The surface this binder covers is built from two neighboring elements of the target: a strand near the start of the chain, rich in charged side chains, and a helix near its end, which offers a greasy face edged with arginine. The target is a bacterial MoaD-related C-terminal domain-containing protein associated with molybdopterin cofactor biosynthesis. The binder is a nanobody, which reaches the surface with three loops, CDR1, CDR2 and CDR3. All structures and binding outcomes described here were computed from predicted interfaces; none has been measured.

Target sequence: MKRLELRNVPAKLIRGYLVSEFGGGEQPDGSVEGEGWVVRFEDGEPVRFGPHTVVPVLFVEIEGSEAGRATAFVIRRSLRGGG

Starting nanobody: QVQLQESGGGLVAAGGSLRLSCAASGNISSIDRLGWYRQAPGKERELVASILIGDIIIYADSVKGRFTISRDNAKNTVYLAMASLKPEDTAVYYCAADNMDNGTYSIHGADGYAYWGQGTQVTVSS

Predicted complex (target, then binder):
């Protein structure tokens, strides 16, 4: 199981990419499942950078026999989608 | 277990180049992320460059276009090629490696790295 901490990335965006680009199906609990992988989302405590900047934190849990491939996809899309 | 040893540091004039090497005592081809971090006196340790799972390469903004991270699995070695060096690049440089099977990891942070080298000093004179 891989667990990522992403900053300034909403769960809805990653979920959308997994469904549209990685063969995923969104589940009622907000997780996304595909062939050999499951991705789950958890909002974390925001990180503060000085008094005027608050950055949202998203935890992404990835498991299954294809977790490595799914993790690489999530990282790539989190970077290409604006950071 | 992986043990890491940095080399290639030294004194270099501004505008110059250096190549750091990180020799590993274990097989690094199975490692999910590899990175170079640096720490200047009085500052926090910061990311310089990393190779993540899926061969995704990340650079700190301050080194983009000047530094190149790479690895040679046959030599069990990670490299950092540094060009156009500036005095603000002066720091102790550390190699780090981790399997992403335990704990939470951040793309840009030093948190969760299981293996660290002892560091090599890079000093850039003006």
């Amino acid at each position: 199981m891989k667990r990522l901490e992403l900053r300034n990335v909403p769960a809805k965006l990653i979920r959308g990419y997994l469904v549209s680009e990685f063969g995923g199906g969104e589940q009622p609990d907000g997780s996304v499942e595909g062939e050999g992988w499951v991705v789950r989302f958890e909002d974390g405590e925001p990180v503060r950078f000085g008094p005027h900047t608050v950055v949202p934190v998203l935890f992404v849990e990835i498991e299954g026999s294809e977790a490595g491939r799914a993790t690489a996809f999530v990282i790539r899309r989190s970077l290409r989608g604006g950071g | 277990q992986v043990q890491l040893q940095e080399s290639g540091g030294g004194l270099v004039a501004a505008g110059g180049s250096l190549r750091l090497s990180c020799a590993a005592s274990g097989n690094i081809s199975s490692i999910d992320r590899l990175g170079w971090y640096r720490q200047a006196p009085g500052k926090e340790r910061e990311l310089v460059a990393s190779i993540l799972i899926g061969d995704i390469i990340i650079y700190a903004d301050s080194v983009k276009g000047r530094f190149t991270i790479s690895r040679d699995n046959a030599k069990n070695t990670v490299y950092l090629a540094m060009a156009s060096l500036k005095p603000e690049d002066t720091a102790v440089y550390y190699c780090a490696a981790d399997n992403m099977d335990n704990g939470t990891y951040s793309i840009h942070g030093a948190d969760g790295y299981a293996y660290w080298g002892q560091g090599t000093q890079v000093t850039v004179s003006s």

Residues are numbered sequentially along each chain shown, not by an antibody scheme. In the starting model, binder D32 (CDR1) and D101 (CDR3) formed salt bridges with target K2. In CDR2, I53 lay against G68, I56 against A72, I75 and R76, and I58 against L79, while the backbone of G54 hydrogen-bonded to R76. In CDR3, M100 rested on K2, T104 hydrogen-bonded to R3 and also touched E5 and F59, Y105 paired backbone to backbone with R3 and E5, and I107 sat among L6, I75 and L79. Each variant below changed the best design so far, and its edits were kept only if the prediction improved.

The first variant combined D32G/G54R/I58L/I107P. With these edits, binding was predicted to come out far weaker than for the starting design, which was retained. D32 had paired with K2, the G54 backbone with R76, and I58 and I107 had covered greasy helix residues. The model gave no reliable placement for any of the four replacements, so their new contacts cannot be read. Glycine certainly removes the acid that faced K2, a plausible part of the loss, but the four effects cannot be separated.

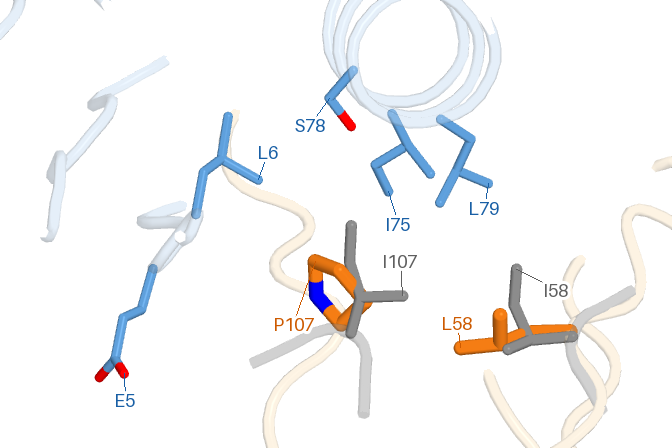
Close-up of I107P and I58L, with the old side chains gray, the new ones orange and target residues E5, L6, I75, S78 and L79 blue. Dashes in these pictures mark polar contacts in a single prediction; only those that persist from model to model count as bonds in the text.

The next variant changed one CDR3 residue, D101F. The binder with this edit was a weaker predicted hit than the best design so far, so D101 stayed. The aspartate had formed a salt bridge with K2; the phenylalanine had no trustworthy position in the model. The likely reason is charge: an aromatic ring cannot replace an acid's ionic partnership with lysine.

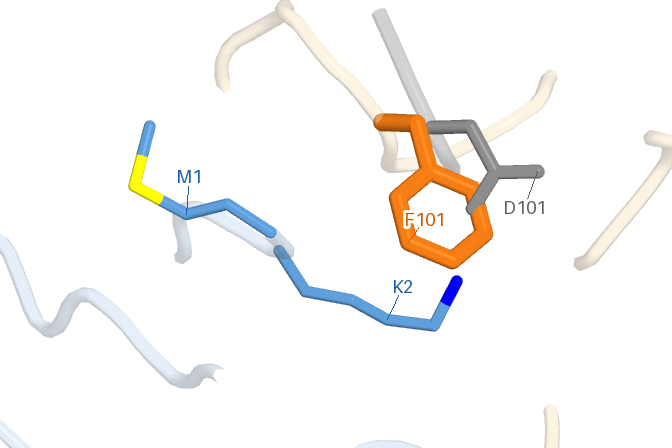
Close-up of D101F beside target residues M1 and K2.

N102S came next, also in CDR3. For the binder carrying it, the predicted association with the target was about on par with the best design so far, and the edit was not carried forward. Neither asparagine nor serine held a steady contact with the target. Y105 did lose its touch on L4, without a clear change in the outcome. The near tie fits a small polar swap at a position that the interface hardly uses.

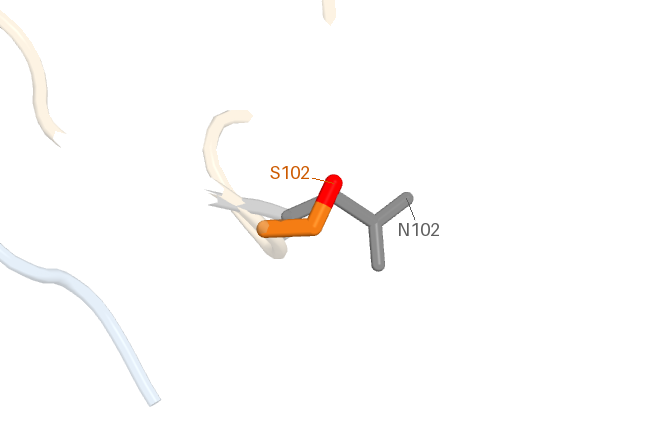
Close-up of N102S, where no target residue is close enough to be drawn.

A triple variant followed, I57T/D101E/H108W, with one edit in CDR2 and two in CDR3. It was predicted to enhance binding, and all three edits were carried forward. Position 57 had no steady target contact before or after. E101 kept the salt bridge with K2, and W108, like H108, made only a slight contact with L79. Elsewhere, I53 now reached K2 and the N99 backbone hydrogen-bonded to it, while Y105 lost L4. The added contacts around K2 may have helped, but the gain belongs to the trio, not to any one edit.

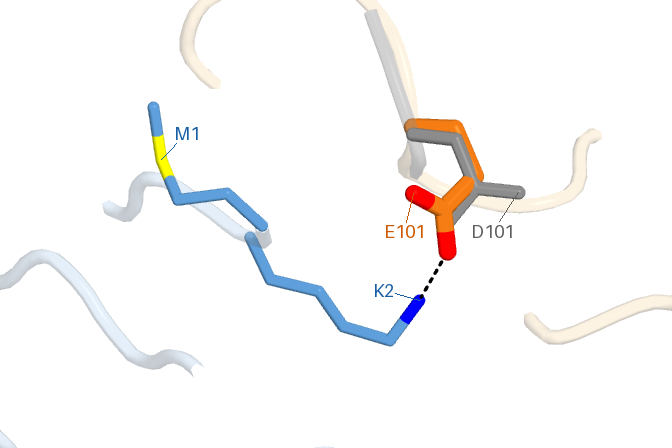
Close-up of D101E with target residues M1 and K2.

Four CDR3 edits were then made together, M100I/T104R/D111S/G112S. With them, the complex was predicted to be much less stable, and the best design so far stood. M100 had made light contacts with M1, K2, L4, T71 and I75, and T104 had bonded to R3 while touching E5 and F59; positions 111 and 112 had no steady contact. None of the new residues was placed reliably. Arginine at 104 would bring positive charge toward R3, a possible cause, though this combination does not isolate it.

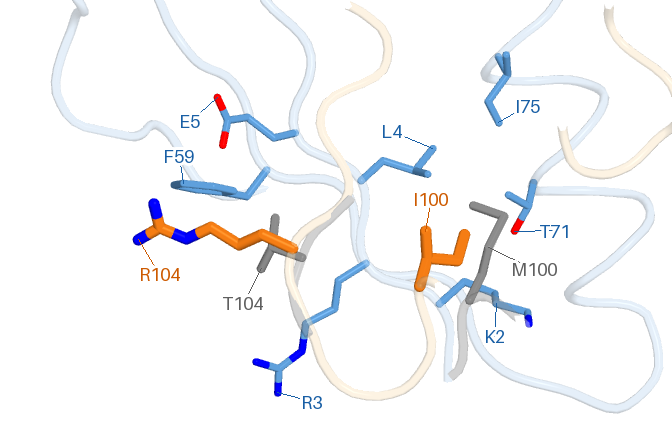
Close-up of T104R and M100I among target residues K2, R3, L4, E5, F59, T71 and I75.

M100Q tested the methionine position alone. In comparison to the best design so far, this binder showed a predicted loss of affinity, and M100 was kept. Methionine's light contacts with five target residues shrank to a slight one with K2. I58 gained L79, Y105 regained L4 and S106 reached E5, but the E101 salt bridge with K2 disappeared, as did the contacts from I53 to K2 and from T104 to E5. Glutamine's polar end probably suits the greasy neighbors L4 and I75 less well.

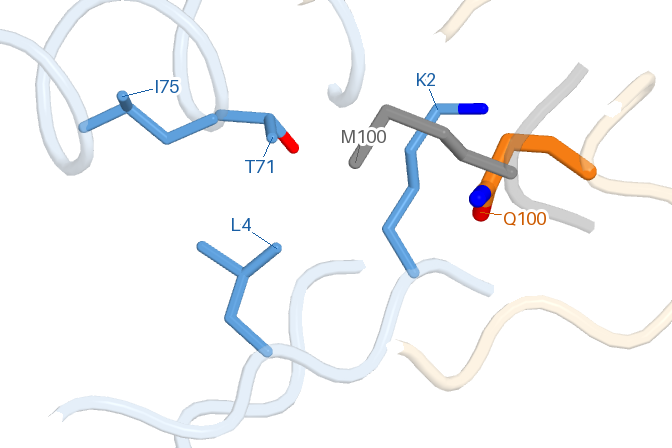
Close-up of M100Q near target residues K2, L4, T71 and I75.

The same position was then given an aromatic ring, M100F. With this edit, binding was predicted to be far weaker than for the best design so far, and methionine again remained. The phenylalanine had no dependable pose, so what replaced the old contacts is unknown. Greasiness alone evidently did not suffice in the prediction; a rigid ring may fit less easily than methionine's slim, flexible chain.

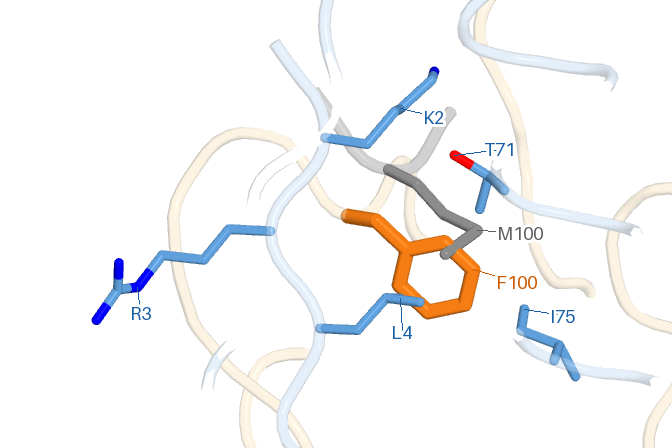
Close-up of M100F near target residues K2, R3, L4, T71 and I75.

Attention moved to S106N, near the far end of the CDR3 contact. The binder with this edit was a stronger predicted hit, and N106 joined the best design so far. Serine had only grazed E5, whereas asparagine lay more firmly against it. I58 also gained contact with L79, while I53 lost K2 and I107 lost L79. A longer, uncharged polar side chain probably suits this spot, since it reaches the glutamate without repelling it.

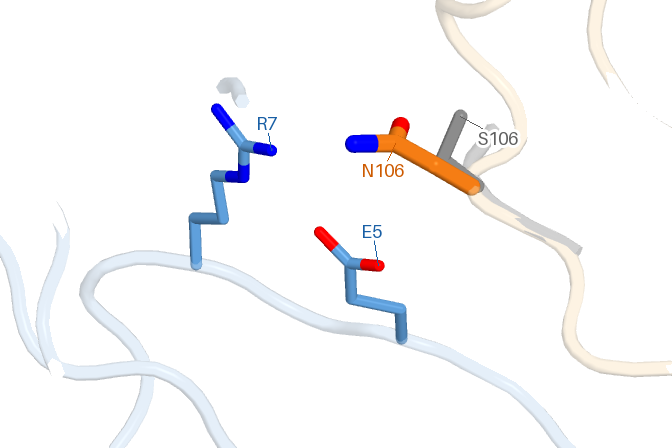
Close-up of S106N beside target residues E5 and R7.

W108Q replaced the tryptophan that had arrived with the triple variant. For the binder carrying it, the predicted association was strongly disfavored, and W108 was retained. Tryptophan's contact with L79 had been slight, but glutamine lost it and brushed R7 instead. The likely cost was a broad greasy surface beside a leucine, exchanged for a smaller polar one.

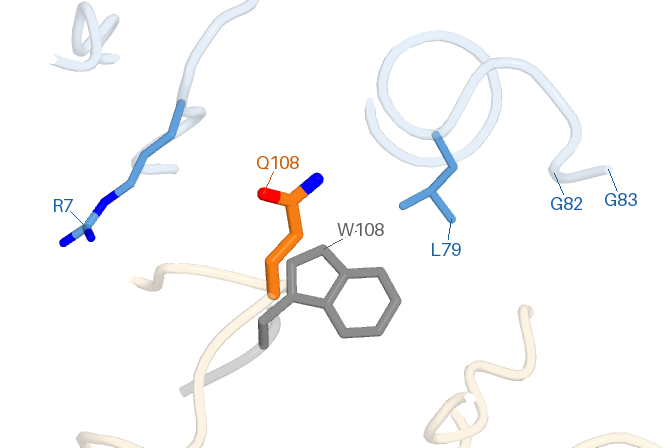
Close-up of W108Q near target residues R7, L79, G82 and G83.

A much subtler edit came next, I107V. It was predicted to reduce binding, so isoleucine stayed. Both side chains rested on I75, and the contact list shows no difference. Valine is one carbon shorter, so it may simply fill the greasy space less fully.

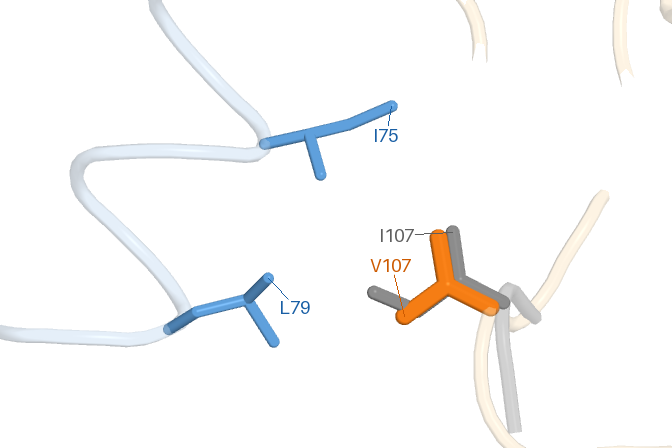
Close-up of I107V beside target residues I75 and L79.

T104R, seen earlier in a combination, was now made alone. With arginine here, the complex was predicted to be much less stable than before, and threonine was kept. T104 had hydrogen-bonded to R3 and touched R3, E5 and F59; R104 kept only F59 and placed its positive charge close to R3. D32 gained contact with K2 and M100 a backbone pairing with R3, but Y105 lost its own backbone pairing with R3, and I107 lost I75. Repulsion between like charges is the simplest explanation.

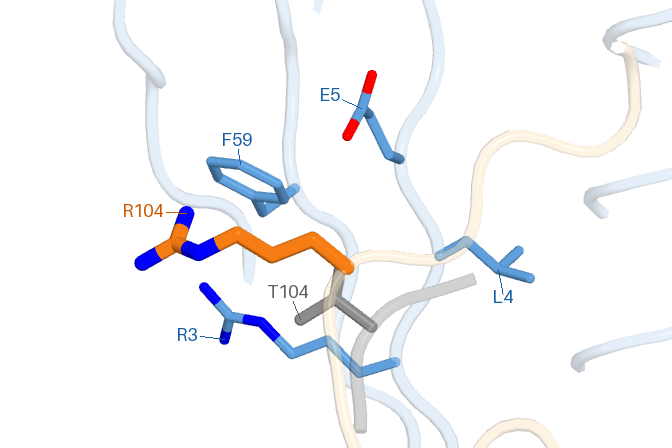
Close-up of T104R among target residues R3, L4, E5 and F59.

The next variant joined four edits, I31F in CDR1 with Y105H/D111G/G112N in CDR3. In comparison to the best design so far, it showed a predicted gain in affinity, and all four were carried forward. H105 kept the backbone pairing with R3 and E5, which does not depend directly on the side chain. Positions 31, 111 and 112 had no steady target contact before or after. The contacts therefore do not explain the gain, and no single edit can claim it.

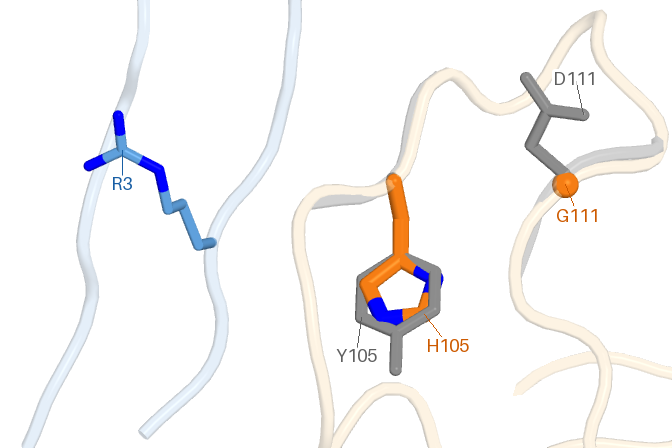
Close-up of Y105H and D111G, with target residue R3.

T104D offered the opposite charge at position 104. With it, binding was predicted to be weaker than for the best design so far, and threonine stayed again. D104 formed a salt bridge with R3 and kept F59, but lost the contact with E5. M100 gained a backbone pairing with R3 and contact with I75, and D32 touched K2. Even so, the prediction fell, perhaps because a second acid near E5 is unwelcome.

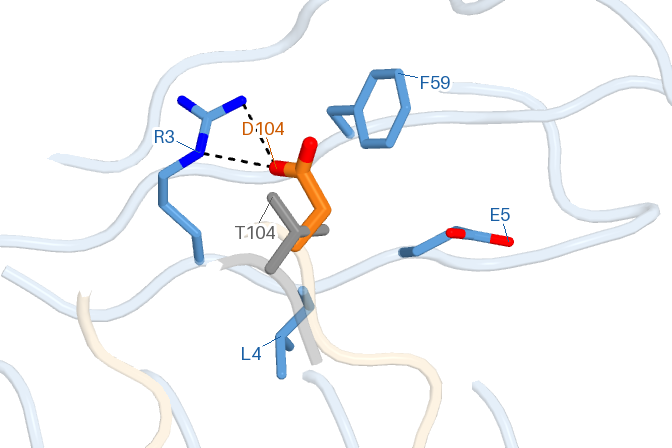
Close-up of T104D among target residues R3, L4, E5 and F59.

D32E lengthened the acid in CDR1. The binder with this edit was a stronger predicted hit, and E32 entered the best design so far. Both acids formed a salt bridge with K2, so the kind of contact did not change. Glutamate has the same charge on a longer, more flexible chain, which may let it meet the lysine more comfortably.

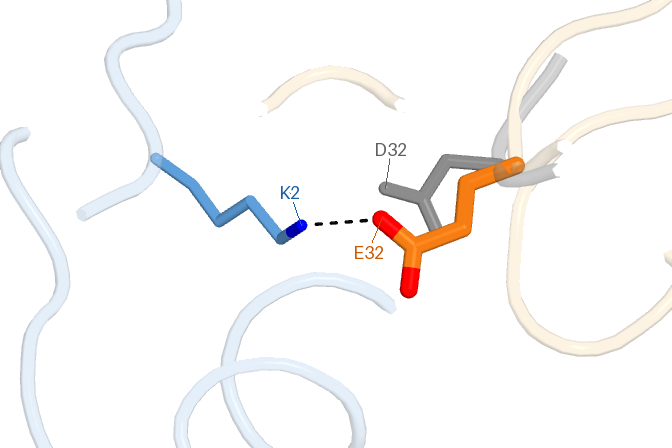
Close-up of D32E facing target residue K2.

E32Y then removed that charge. For the binder carrying it, the predicted association was disfavored, and glutamate was kept. Tyrosine lay against K2, G68 and T71 and hydrogen-bonded to the backbone of G68, while M100 gained L4. These additions apparently did not repay the lost salt bridge with K2.

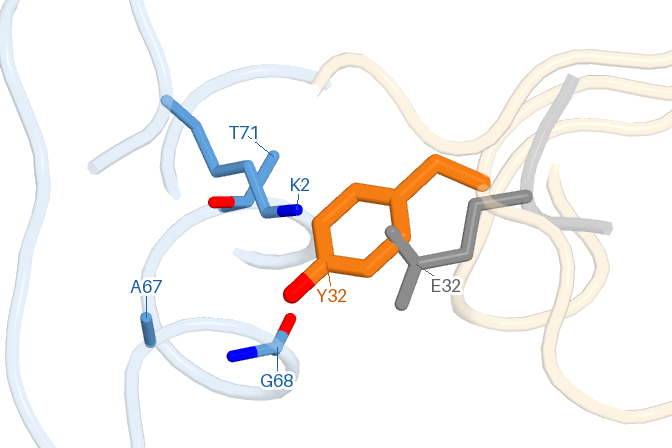
Close-up of E32Y near target residues K2, A67, G68 and T71.

G54H put a side chain on a CDR2 glycine. It was predicted to leave binding about unchanged, and the edit was not carried forward. The G54 backbone hydrogen bond to R76 was lost, while H54 gained contacts with R69 and A72. One set of interactions seems to have roughly offset the other.

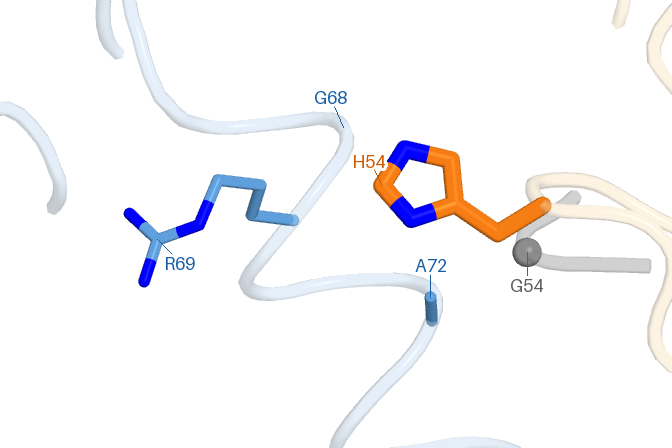
Close-up of G54H near target residues G68, R69 and A72.

I53W enlarged a neighboring CDR2 residue. With tryptophan, the complex was predicted to be much less stable, and isoleucine remained. I53 had nestled against G68, T71 and A72; W53 made only slight contact with G68 and A72. The tryptophan is probably too bulky for this close approach to the helix.

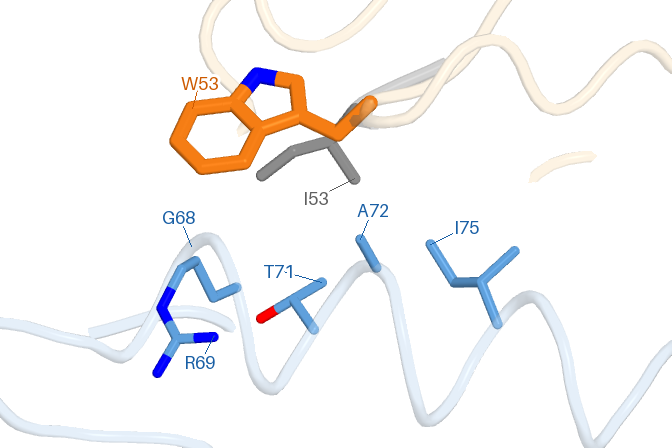
Close-up of I53W near target residues G68, R69, T71, A72 and I75.

I56Y altered the central CDR2 isoleucine. In comparison to the best design so far, this binder showed a large predicted loss of affinity, and I56 was kept. Isoleucine had covered A72, I75 and the side of R76; tyrosine could not be placed with confidence. Its larger, partly polar side chain may not suit a site that held a compact greasy one.

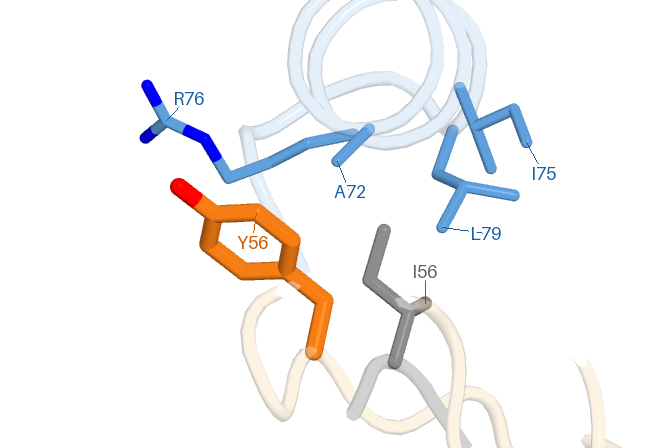
Close-up of I56Y near target residues A72, I75, R76 and L79.

The overall best was therefore the design completed by D32E, predicted to bind far more strongly than the starting nanobody.

Final nanobody: QVQLQESGGGLVAAGGSLRLSCAASGNISSFERLGWYRQAPGKERELVASILIGDITIYADSVKGRFTISRDNAKNTVYLAMASLKPEDTAVYYCAADNMENGTHNIWGAGNYAYWGQGTQVTVSS

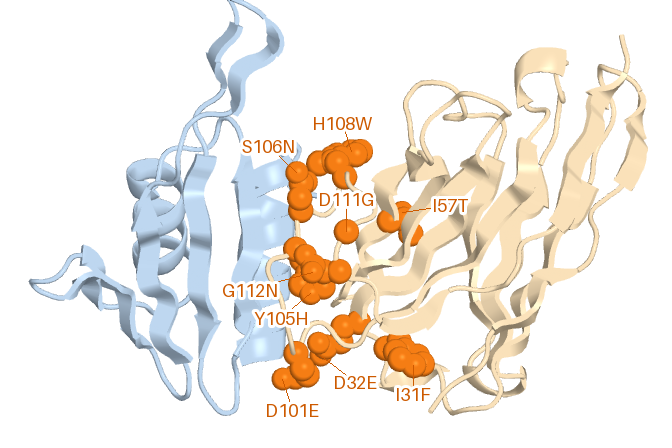
The whole final complex, with the target pale blue, the binder pale orange and the side chains that differ from the start shown as orange spheres.

For this target, the predictions favor a binder that answers each part of the surface in kind. K2 wants acids: glutamate outdid both aspartate and tyrosine at position 32, and at 101 an acid was better than phenylalanine, though the preference for glutamate there rests on a combined variant. Near R3 and E5, position 104 favors a small, neutral, hydrogen-bonding threonine; either charge was costly. Backbone pairing from position 105 accompanies the best design, and asparagine at 106 suits E5 better than serine.

Against the helix, the predictions favor isoleucine at 53, 56 and 107, avoiding the bulk of tryptophan at 53, tyrosine at 56 and even the small trim to valine at 107. Position 100 favors methionine over glutamine or phenylalanine, and position 108 favors tryptophan over glutamine beside L79. I58 also covers L79, but its replacement was tried only in a group. Positions 54 and 102 look more forgiving, since histidine and serine, respectively, changed little. Above all, the predictions advise against placing positive charge beside R3, giving up the acids that face K2, or forcing large side chains into the close CDR2 contact.